An arginine on one of the target's helices offers a binder two kinds of chemistry: a charged tip that donates hydrogen bonds and a long stem that other side chains can rest against. The target is a four-helix bundle protein from the Patescibacteria group, and the binder is a nanobody.

Target sequence: MTKDKWHKMSLAQQMGNIGSEVYRLINSKEKGDSKSAQSSFIRALELIDLTIEDKRWKGRLFEILRLREIICNFYLDKNVYNVSVENLNKYFIPFALISNQRILQ

Starting nanobody: QVQLVESGGGLVQAGDSLRLACAASGITFSNYNMGWFRQAPGKEREYIARIRPYSGSTYYADSVKGRYTISRDNAKNTAYLQMNSLKPEDTANYYCAAASLLYFRFRESNIAYWGQGTQVTVSS

In silico complex, binder last:
């Protein structure tokens, strides 16, 4: 994904794509599929780092950086934030709904 | 024990190229942003380049942009700095640095490990 193409997307589209990789990461870890978990983690980090660099979201940067830390700690099995799988998934649901609205137009 | 060992420094003429290597041991290399700093005599240490472990996304200071290329080989636990079109003002001790991927920003305050440095001297 190029920086230029990513920065043309809305925040909902960006977060929807990140959320898809996080859902795959969660499922892969639960199944013990470390190769798929690593692949999904790599893609999620690549995408969220592009979102952090998008100047349009400067007012939400603390939120996005916190999300990045939560994803990293989940992957690394660190018990720093005590964020449940359910709460992590719930964070992305509103963005997925907004993104699907555009498709249904 | 964590070690970052730089190599490839030396004395060269202006316009020459050099390639620095930073061999890492004692860490899971793919969990670290790798970067280079340099310090000329009597000056503060300058942050010059950084490469992320997965995306390969790079940063360069304006002083080296277009002349230096950072790379990494995760299979060899090694980061590289290709330095082209060297100038006398590039004379410095070059330090390899590693920071956890947990930190988005590559800053001195986030550096977990430093190399000992390798000297690059560019004569006119």
């Amino acid at each position: 994904m190029t920086k230029d193409k990513w920065h043309k997307m809305s925040l909902a589209q960006q977060m929807g794509n990140i959320g898809s990789e996080v859902y795959r990461l969660i499922n892969s870890k639960e199944k013990g599929d470390s190769k798929s978990a690593q692949s999904s983690f790599i893609r999620a980090l690549e995408l969220i780092d592009l979102t952090i660099e998008d100047k349009r979201w400067k007012g939400r940067l603390f939120e996005i950086l916190r999300l990045r830390e939560i994803i990293c700690n989940f992957y690394l099995d660190k018990n720093v934030y005590n964020v449940s799988v359910e709460n992590l998934n719930k964070y992305f649901i509103p963005f997925a709904l907004i993104s699907n609205q555009r498709i249904l137009q | 024990q964590v070690q970052l060992v730089e190599s490839g420094g030396g004395l060269v003429q202006a316009g020459d190229s050099l390639r620095l290597a930073c061999a890492a041991s004692g860490i899971t290399f793919s969990n670290y942003n790798m970067g280079w700093f340099r310090q000329a005599p009597g000056k503060e240490r300058e942050y010059i380049a950084r490469i992320r472990p997965y995306s390969g996304s790079t940063y360069y200071a304006d002083s080296v942009k277009g002349r230096y290329t950072i790379s990494r080989d995760n299979a060899k636990n090694t980061a590289y700095l290709q330095m082209n079109s060297l100038k006398p003002e590039d004379t410095a001790n070059y330090y390899c640095a590693a920071a956890s991927l947990l930190y988005f920003r590559f800053r001195e305050s986030n550096i977990a490990y430093w190399g000992q440095g390798t000297q690059v001297t560019v004569s006119s």

Numbering runs sequentially along each chain, not by an antibody scheme. Every structure and outcome here is a prediction, with no measured affinity behind it.

That arginine is the target's R68. At the start, the backbones of the binder's L101 and L102 in CDR3 hydrogen-bond to it, and F104 lies against it. In CDR2, R52 forms a salt bridge with target D49, and Y54 rests on target I42. Each round makes substitutions in the binder and compares the result with the reference, the best design so far.

## Round 1: positions 54 and 104

Is the target predicted to be bound less tightly after Y54→K and F104→P? Yes, less tightly. Y54 covers target I42, and F104 lies against target D49, I52, L65 and R68, but the variant cannot be placed reliably. Removing both aromatic rings plausibly costs nonpolar surface, and proline also constrains the loop.

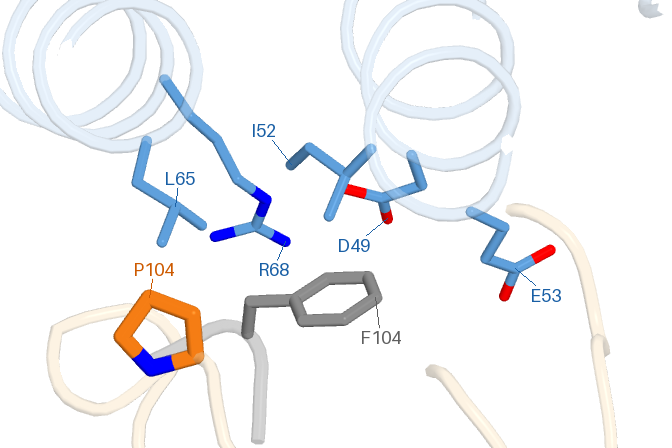
F104→P, laid onto the earlier pose, with the old side chain gray, the new one orange and target D49, I52, L65 and R68 blue. Here and below, any dashes link polar atoms that lie close in one sampled model; the text follows the consensus of the predictions, so the two can differ.

## Round 2: positions 54 and 104

How do Y54→T and F104→W affect the modelled bound state? It is greatly destabilised, and no dependable pose emerges. Threonine offers target I42 less surface, while tryptophan may fit awkwardly beside target I52 and R68. Either could be responsible.

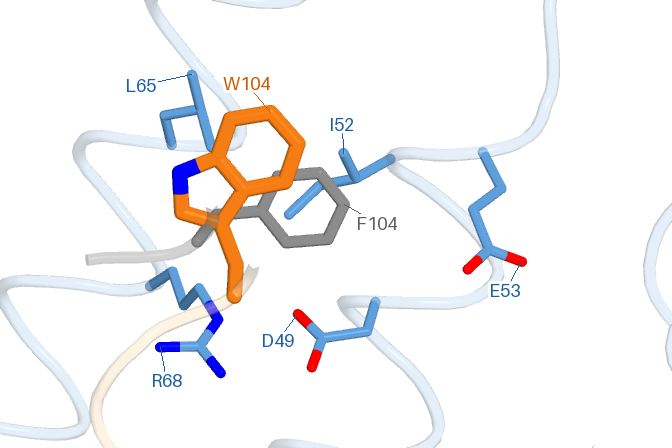
F104→W beside target D49, I52, L65 and R68.

## Round 3: positions 101 and 103

Do L101→R and Y103→I weaken predicted binding? Yes, severely. In the reference, the backbone of L101 bonds to target R68, which Y103 only grazes. The variant's placement is uncertain, but a long, positive side chain may be unwelcome near R68 and its nonpolar neighbours.

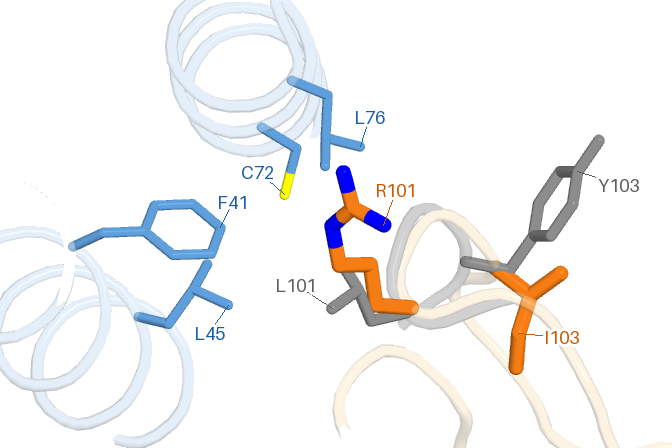
L101→R and Y103→I, laid onto the earlier pose near target F41, L45, C72 and L76.

## Round 4: positions 57 and 104

Would S57→N and F104→Y make the binder better? Probably, yes, according to the prediction. S57 in CDR2 has no lasting contact, whereas N57 hydrogen-bonds to the backbone of target M1 and lies against target K3. Y104 keeps the ring against target D49, I52 and R68, though it leaves L65. The backbone of T58 also gains a bond to target K3, and R52 settles against target E46 and D49.

The new hold on the target's N-terminus may help, as may a hydroxyl in charged surroundings. Both substitutions enter the reference.

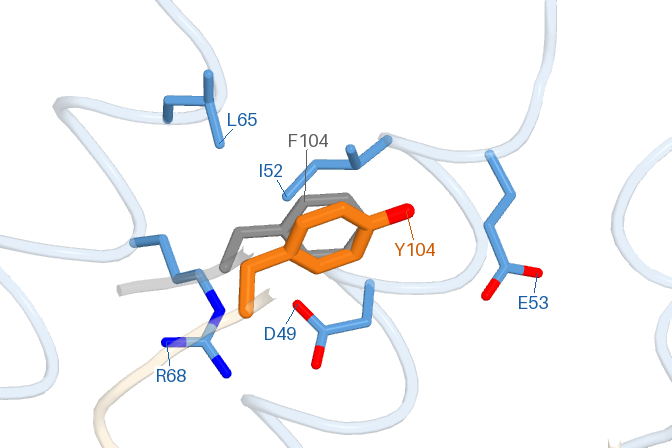
F104→Y among target D49, I52, L65 and R68.

## Round 5: positions 57 and 101

Do N57→D and L101→W leave the target held more firmly in the model? No, far less firmly, with no trustworthy pose. Aspartate lacks the amide hydrogens that N57 may be donating to target M1. Tryptophan could crowd the spot where L101 now meets target I42.

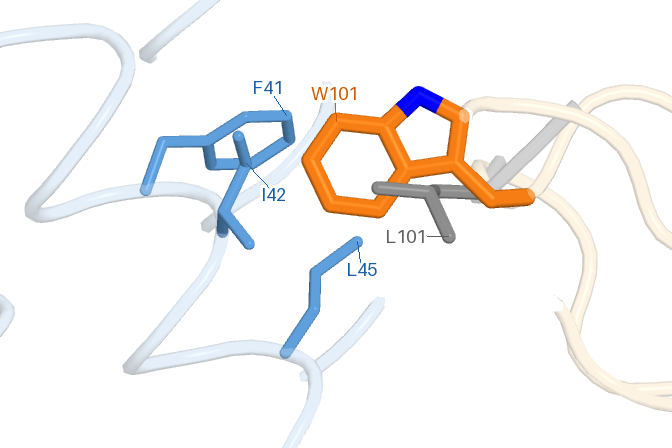
L101→W near target F41, I42 and L45.

## Round 6: position 101

Is the target expected to be bound less tightly after L101→V? No, more tightly. The side chain moves from target I42 to L45 while the backbone keeps its bond to target R68, and R52 gains a salt bridge with target E53. This substitution stands alone, so it earns the credit: a compact branch apparently seats the loop better. V101 joins the reference.

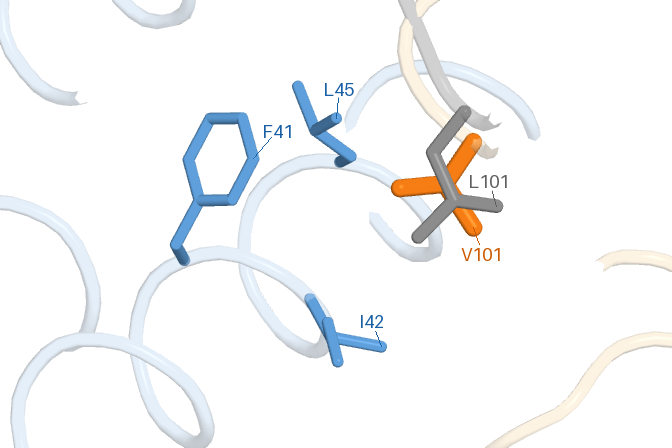
L101→V beside target F41, I42 and L45.

## Round 7: positions 31 and 59

What do N31→Y and Y59→H do to the predicted complex? They destabilise it sharply. In CDR1, N31 rests on target Q38 and I42, while Y31 reaches F41 and Y75 instead. In CDR2, Y59 lies against target K3 and E53 and hydrogen-bonds to E53, but the shorter histidine holds neither. N57 and T58 also lose target K3, so a loosened CDR2 is a likely contributor.

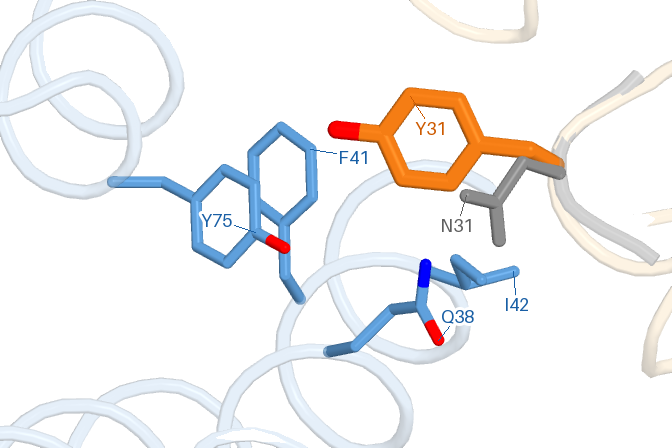
N31→Y with target Q38, F41, I42 and Y75.

## Round 8: positions 50 and 102

Do R50→H and L102→Y weaken computed binding? Yes, they do. Histidine, shorter and mostly neutral, gives up the salt bridge from R50 to target E53. Y102 retains the backbone bond to target R68 and the packing on C72 and L76, but loses F41, and N31 slips off target I42. A flat, polar-tipped ring may suit this nonpolar patch less well than leucine.

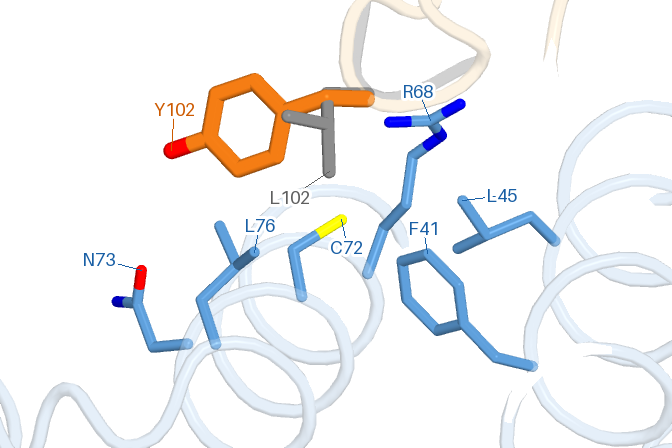
L102→Y near target F41, R68, C72 and L76.

## Round 9: positions 57 and 104

Would N57→Q and Y104→W improve the binder? Probably not; the prediction looks worse. The longer Q57 bonds to the backbone of target K3 instead of M1, while T58 and Y59 lose their hold on K3. W104 stays on target I52 and R68 but trades D49 for L65. The added length and bulk may each disturb an existing fit.

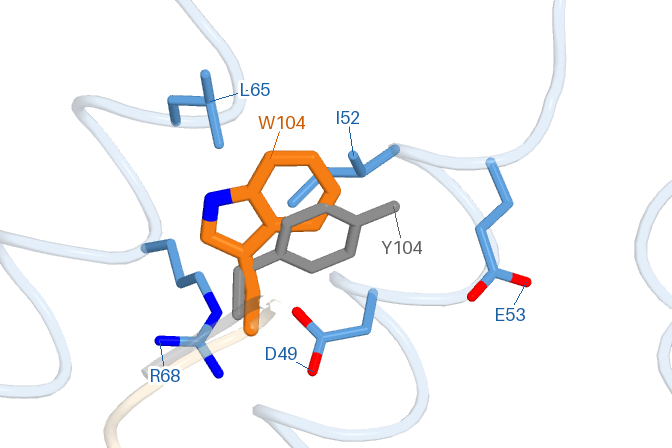
Y104→W among target D49, I52, L65 and R68.

## Round 10: positions 30 and 54

Is the grip predicted to be firmer with S30→F and Y54→K? No, it is much weaker. In the reference, S30 skims target I42, and Y54 now lies on target R43 and E46, with a backbone bond to E46. The variant adopts another pose, where F30 and K54 merely brush target P94 and K90, respectively. Lysine at 54 has appeared in both a pose-shifting and an unplaceable variant, perhaps because target R43 repels it, though never without a partner substitution.

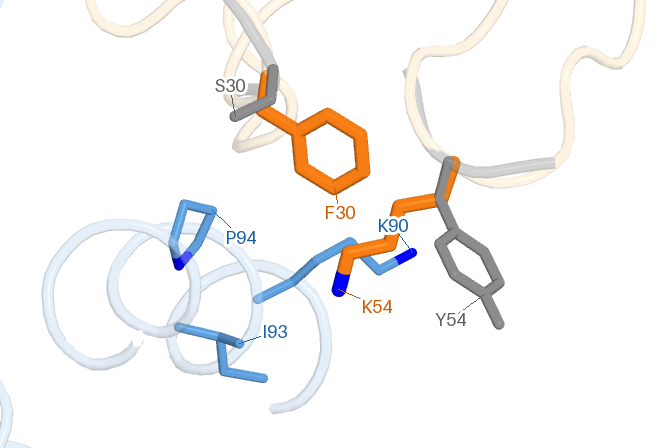
Y54→K and S30→F near target K90, I93 and P94, with the old binder laid onto the new pose.

## Round 11: positions 30 and 52

Does the model bind the target less tightly after S30→N and R52→K? No, more tightly. N30, like serine, only skims target I42. K52 keeps the salt bridge with target D49 and the packing on E46, but drops the bridge to E53. R50 loses target E53 too, and N31 no longer packs against target Q38 and I42.

These contacts do not explain the gain, though they suggest that salt bridges to target E53 are dispensable. Both substitutions are carried forward.

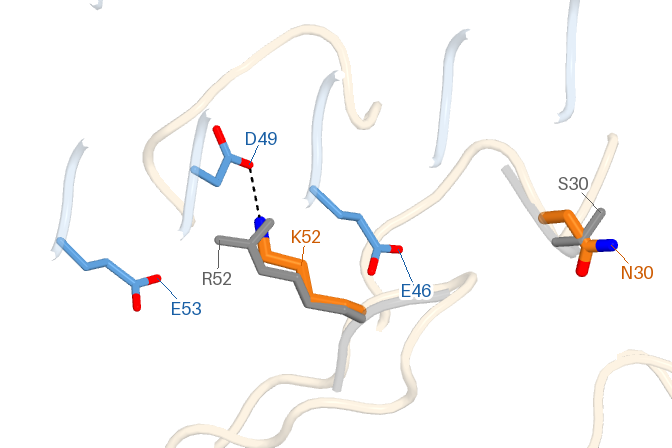
R52→K and S30→N, with target E46, D49 and E53.

## Round 12: positions 54 and 102

How would you describe the predicted effect of Y54→P and L102→P on the bound state? It is strongly destabilised, leaving no credible pose. Both original residues use their backbones for hydrogen bonds, Y54 to target E46 and L102 to target R68. Proline has no amide hydrogen and restricts backbone shape, so it could disrupt either bond.

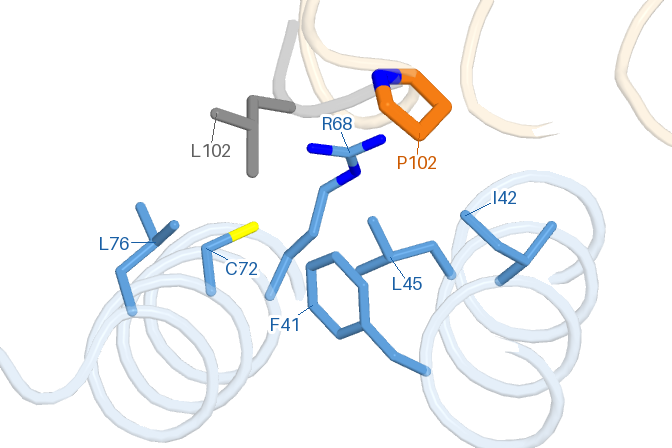
L102→P, laid onto the earlier pose beside target F41, R68, C72 and L76.

## Round 13: positions 55 and 102

Are S55→D and L102→D expected to weaken binding? Yes, greatly, and the variant has no settled position. S55 in CDR2 bonds to target E46 through both backbone and hydroxyl, so aspartate would set like charges together. D102 would bring a charge into the nonpolar patch of target F41, C72 and L76.

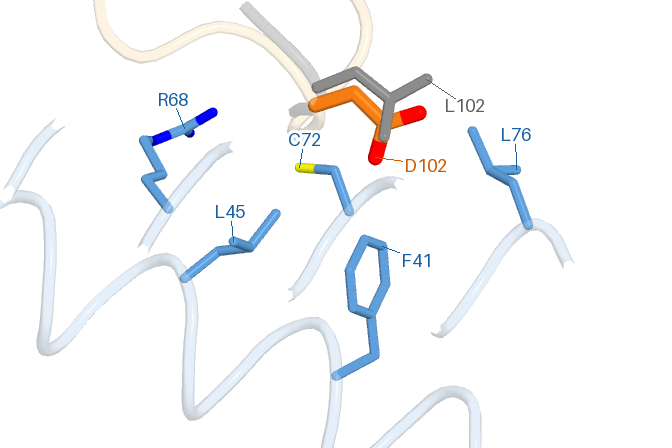
L102→D, laid onto the earlier pose near target F41, L45, C72 and L76.

## Round 14: positions 102 and 104

Would L102→Y and Y104→R make a better binder? Probably not; it looks far worse in the model. Y102 again loses target F41. R104 lies along target I52, L65 and R68, yet gives up the contact with D49 and forms no salt bridge to it. Replacing a ring with a positive charge beside target R68 may add to the cost.

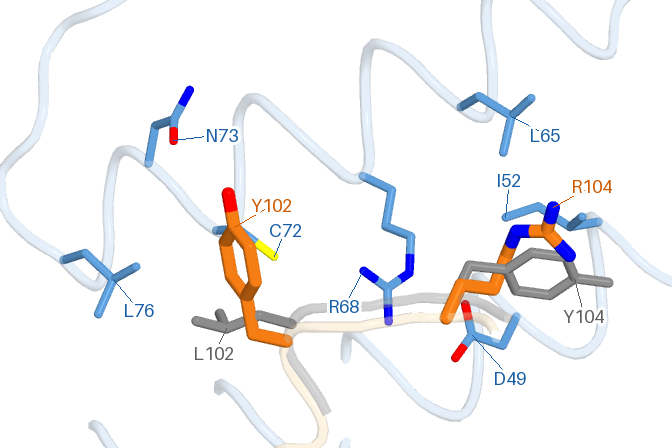
L102→Y and Y104→R with target D49, I52, R68, C72 and L76.

## Round 15: positions 55 and 58

Do S55→G and T58→S give a firmer predicted hold than the reference? No, a far looser one, in a different pose. G55 loses the bonds to target E46, and S58 loses the backbone bond to target K3. Glycine removes a hydroxyl and adds flexibility, which may unsettle CDR2, although the two effects cannot be separated.

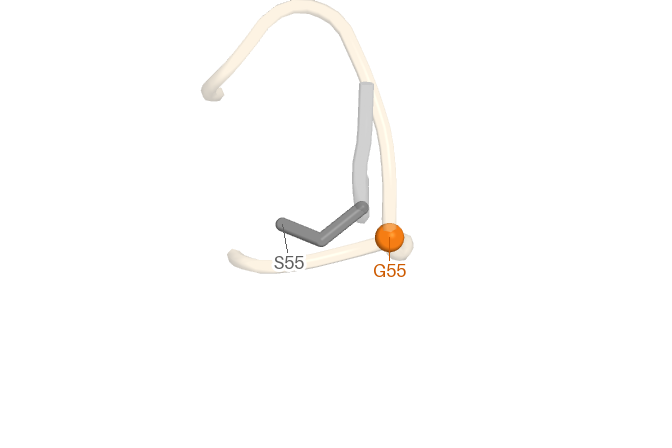
S55→G, with the old binder laid onto the new pose and no target residue near enough to draw.

## Round 16: positions 31 and 54

Is the target predicted to be held less tightly after N31→L and Y54→L? No, more tightly. L31 replaces a hydrogen bond to target Q38 with packing on Q38 and I42. L54 shifts from target R43 to I42 and keeps its backbone bond to E46, although K52 no longer rests on E46. Burying target I42 between leucines is a plausible source of the gain. Both enter the reference.

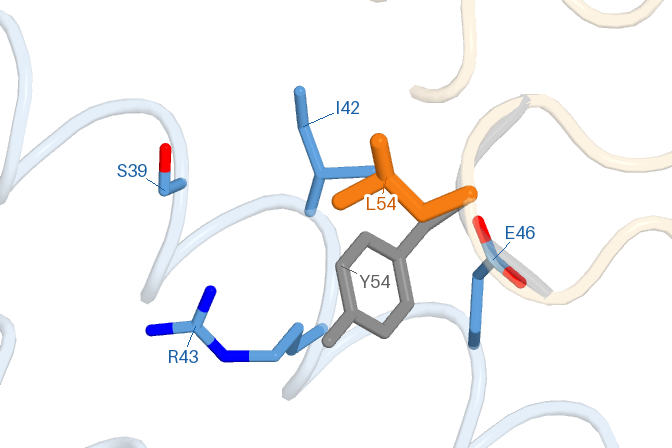
Y54→L beside target S39, I42, R43 and E46.

## Round 17: positions 58 and 103

What impact do T58→Q and Y103→G have on the computed bound state? It is essentially unaltered. Q58 keeps the backbone bond to target K3, and G103, like tyrosine, only grazes target R68. Y104 loses contact with target D49 at no evident cost. Neither replaced side chain seems important here, and the reference stays as it is.

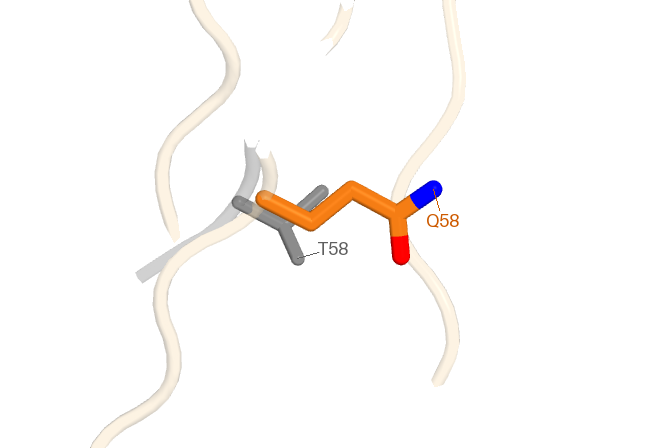
T58→Q, with no target residue close enough to be drawn.

## Round 18: positions 28 and 101

Do T28→H and V101→F weaken modelled binding? Yes, by a wide margin. H28 in CDR1 loses a faint contact with target Q38. F101 spreads over target F41, I42 and L45 but lacks valine's backbone bond to R68. Although L54 gains target R43, L31 loses I42, and L102 loses C72 and L76. The ring appears to win its contacts by displacing its neighbours.

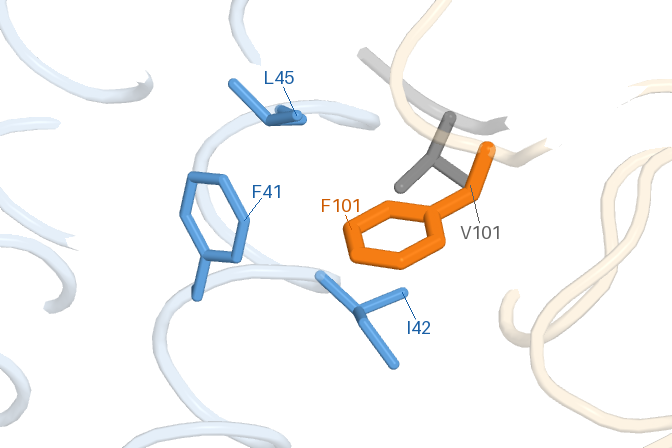
V101→F against target F41, I42 and L45.

## What this target wants

The best design is the reference from round 16, carrying S30→N, N31→L, R52→K, Y54→L, S57→N, L101→V and F104→Y. It is predicted to bind far better than the start, with a confidently modelled interface.

Final nanobody: QVQLVESGGGLVQAGDSLRLACAASGITFNLYNMGWFRQAPGKEREYIARIKPLSGNTYYADSVKGRYTISRDNAKNTAYLQMNSLKPEDTANYYCAAASVLYYRFRESNIAYWGQGTQVTVSS

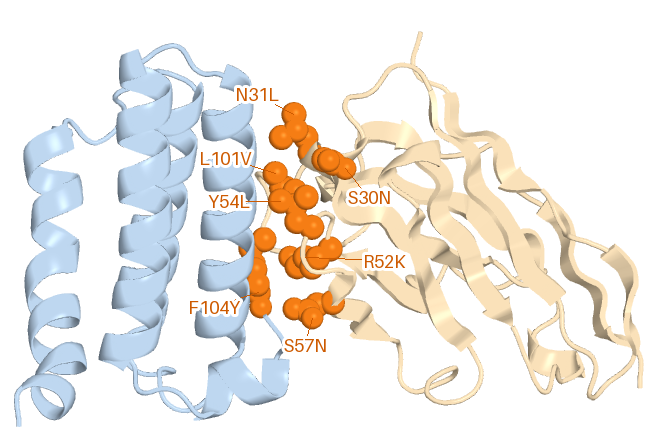
The final complex, with the target pale blue, the binder pale orange and side chains that differ from the start as orange spheres.

In CDR3, the predictions favor a small branched residue at 101 against target L45 and leucine at 102 on target F41, C72 and L76, both with backbones bonded to target R68. At 104 they favor a tyrosine-sized ring against target I52 and R68.

Around target I42, they favor leucines at 31 and 54, alongside P53. The rest of CDR2 supplies polar partners: K52 for target D49, S55 for E46, N57 for the backbone of M1, the backbone of 58 for K3, and Y59 for E53. The side chains at 58 and 103 appear to have some freedom.

The predictions discourage bulk at 101, tyrosine or charge at 102, tryptophan or arginine at 104, lysine at 54, aspartate or glycine at 55, and proline at 54, 102 or 104. Only L101→V is tested alone, so the other preferences are inferred from pairs.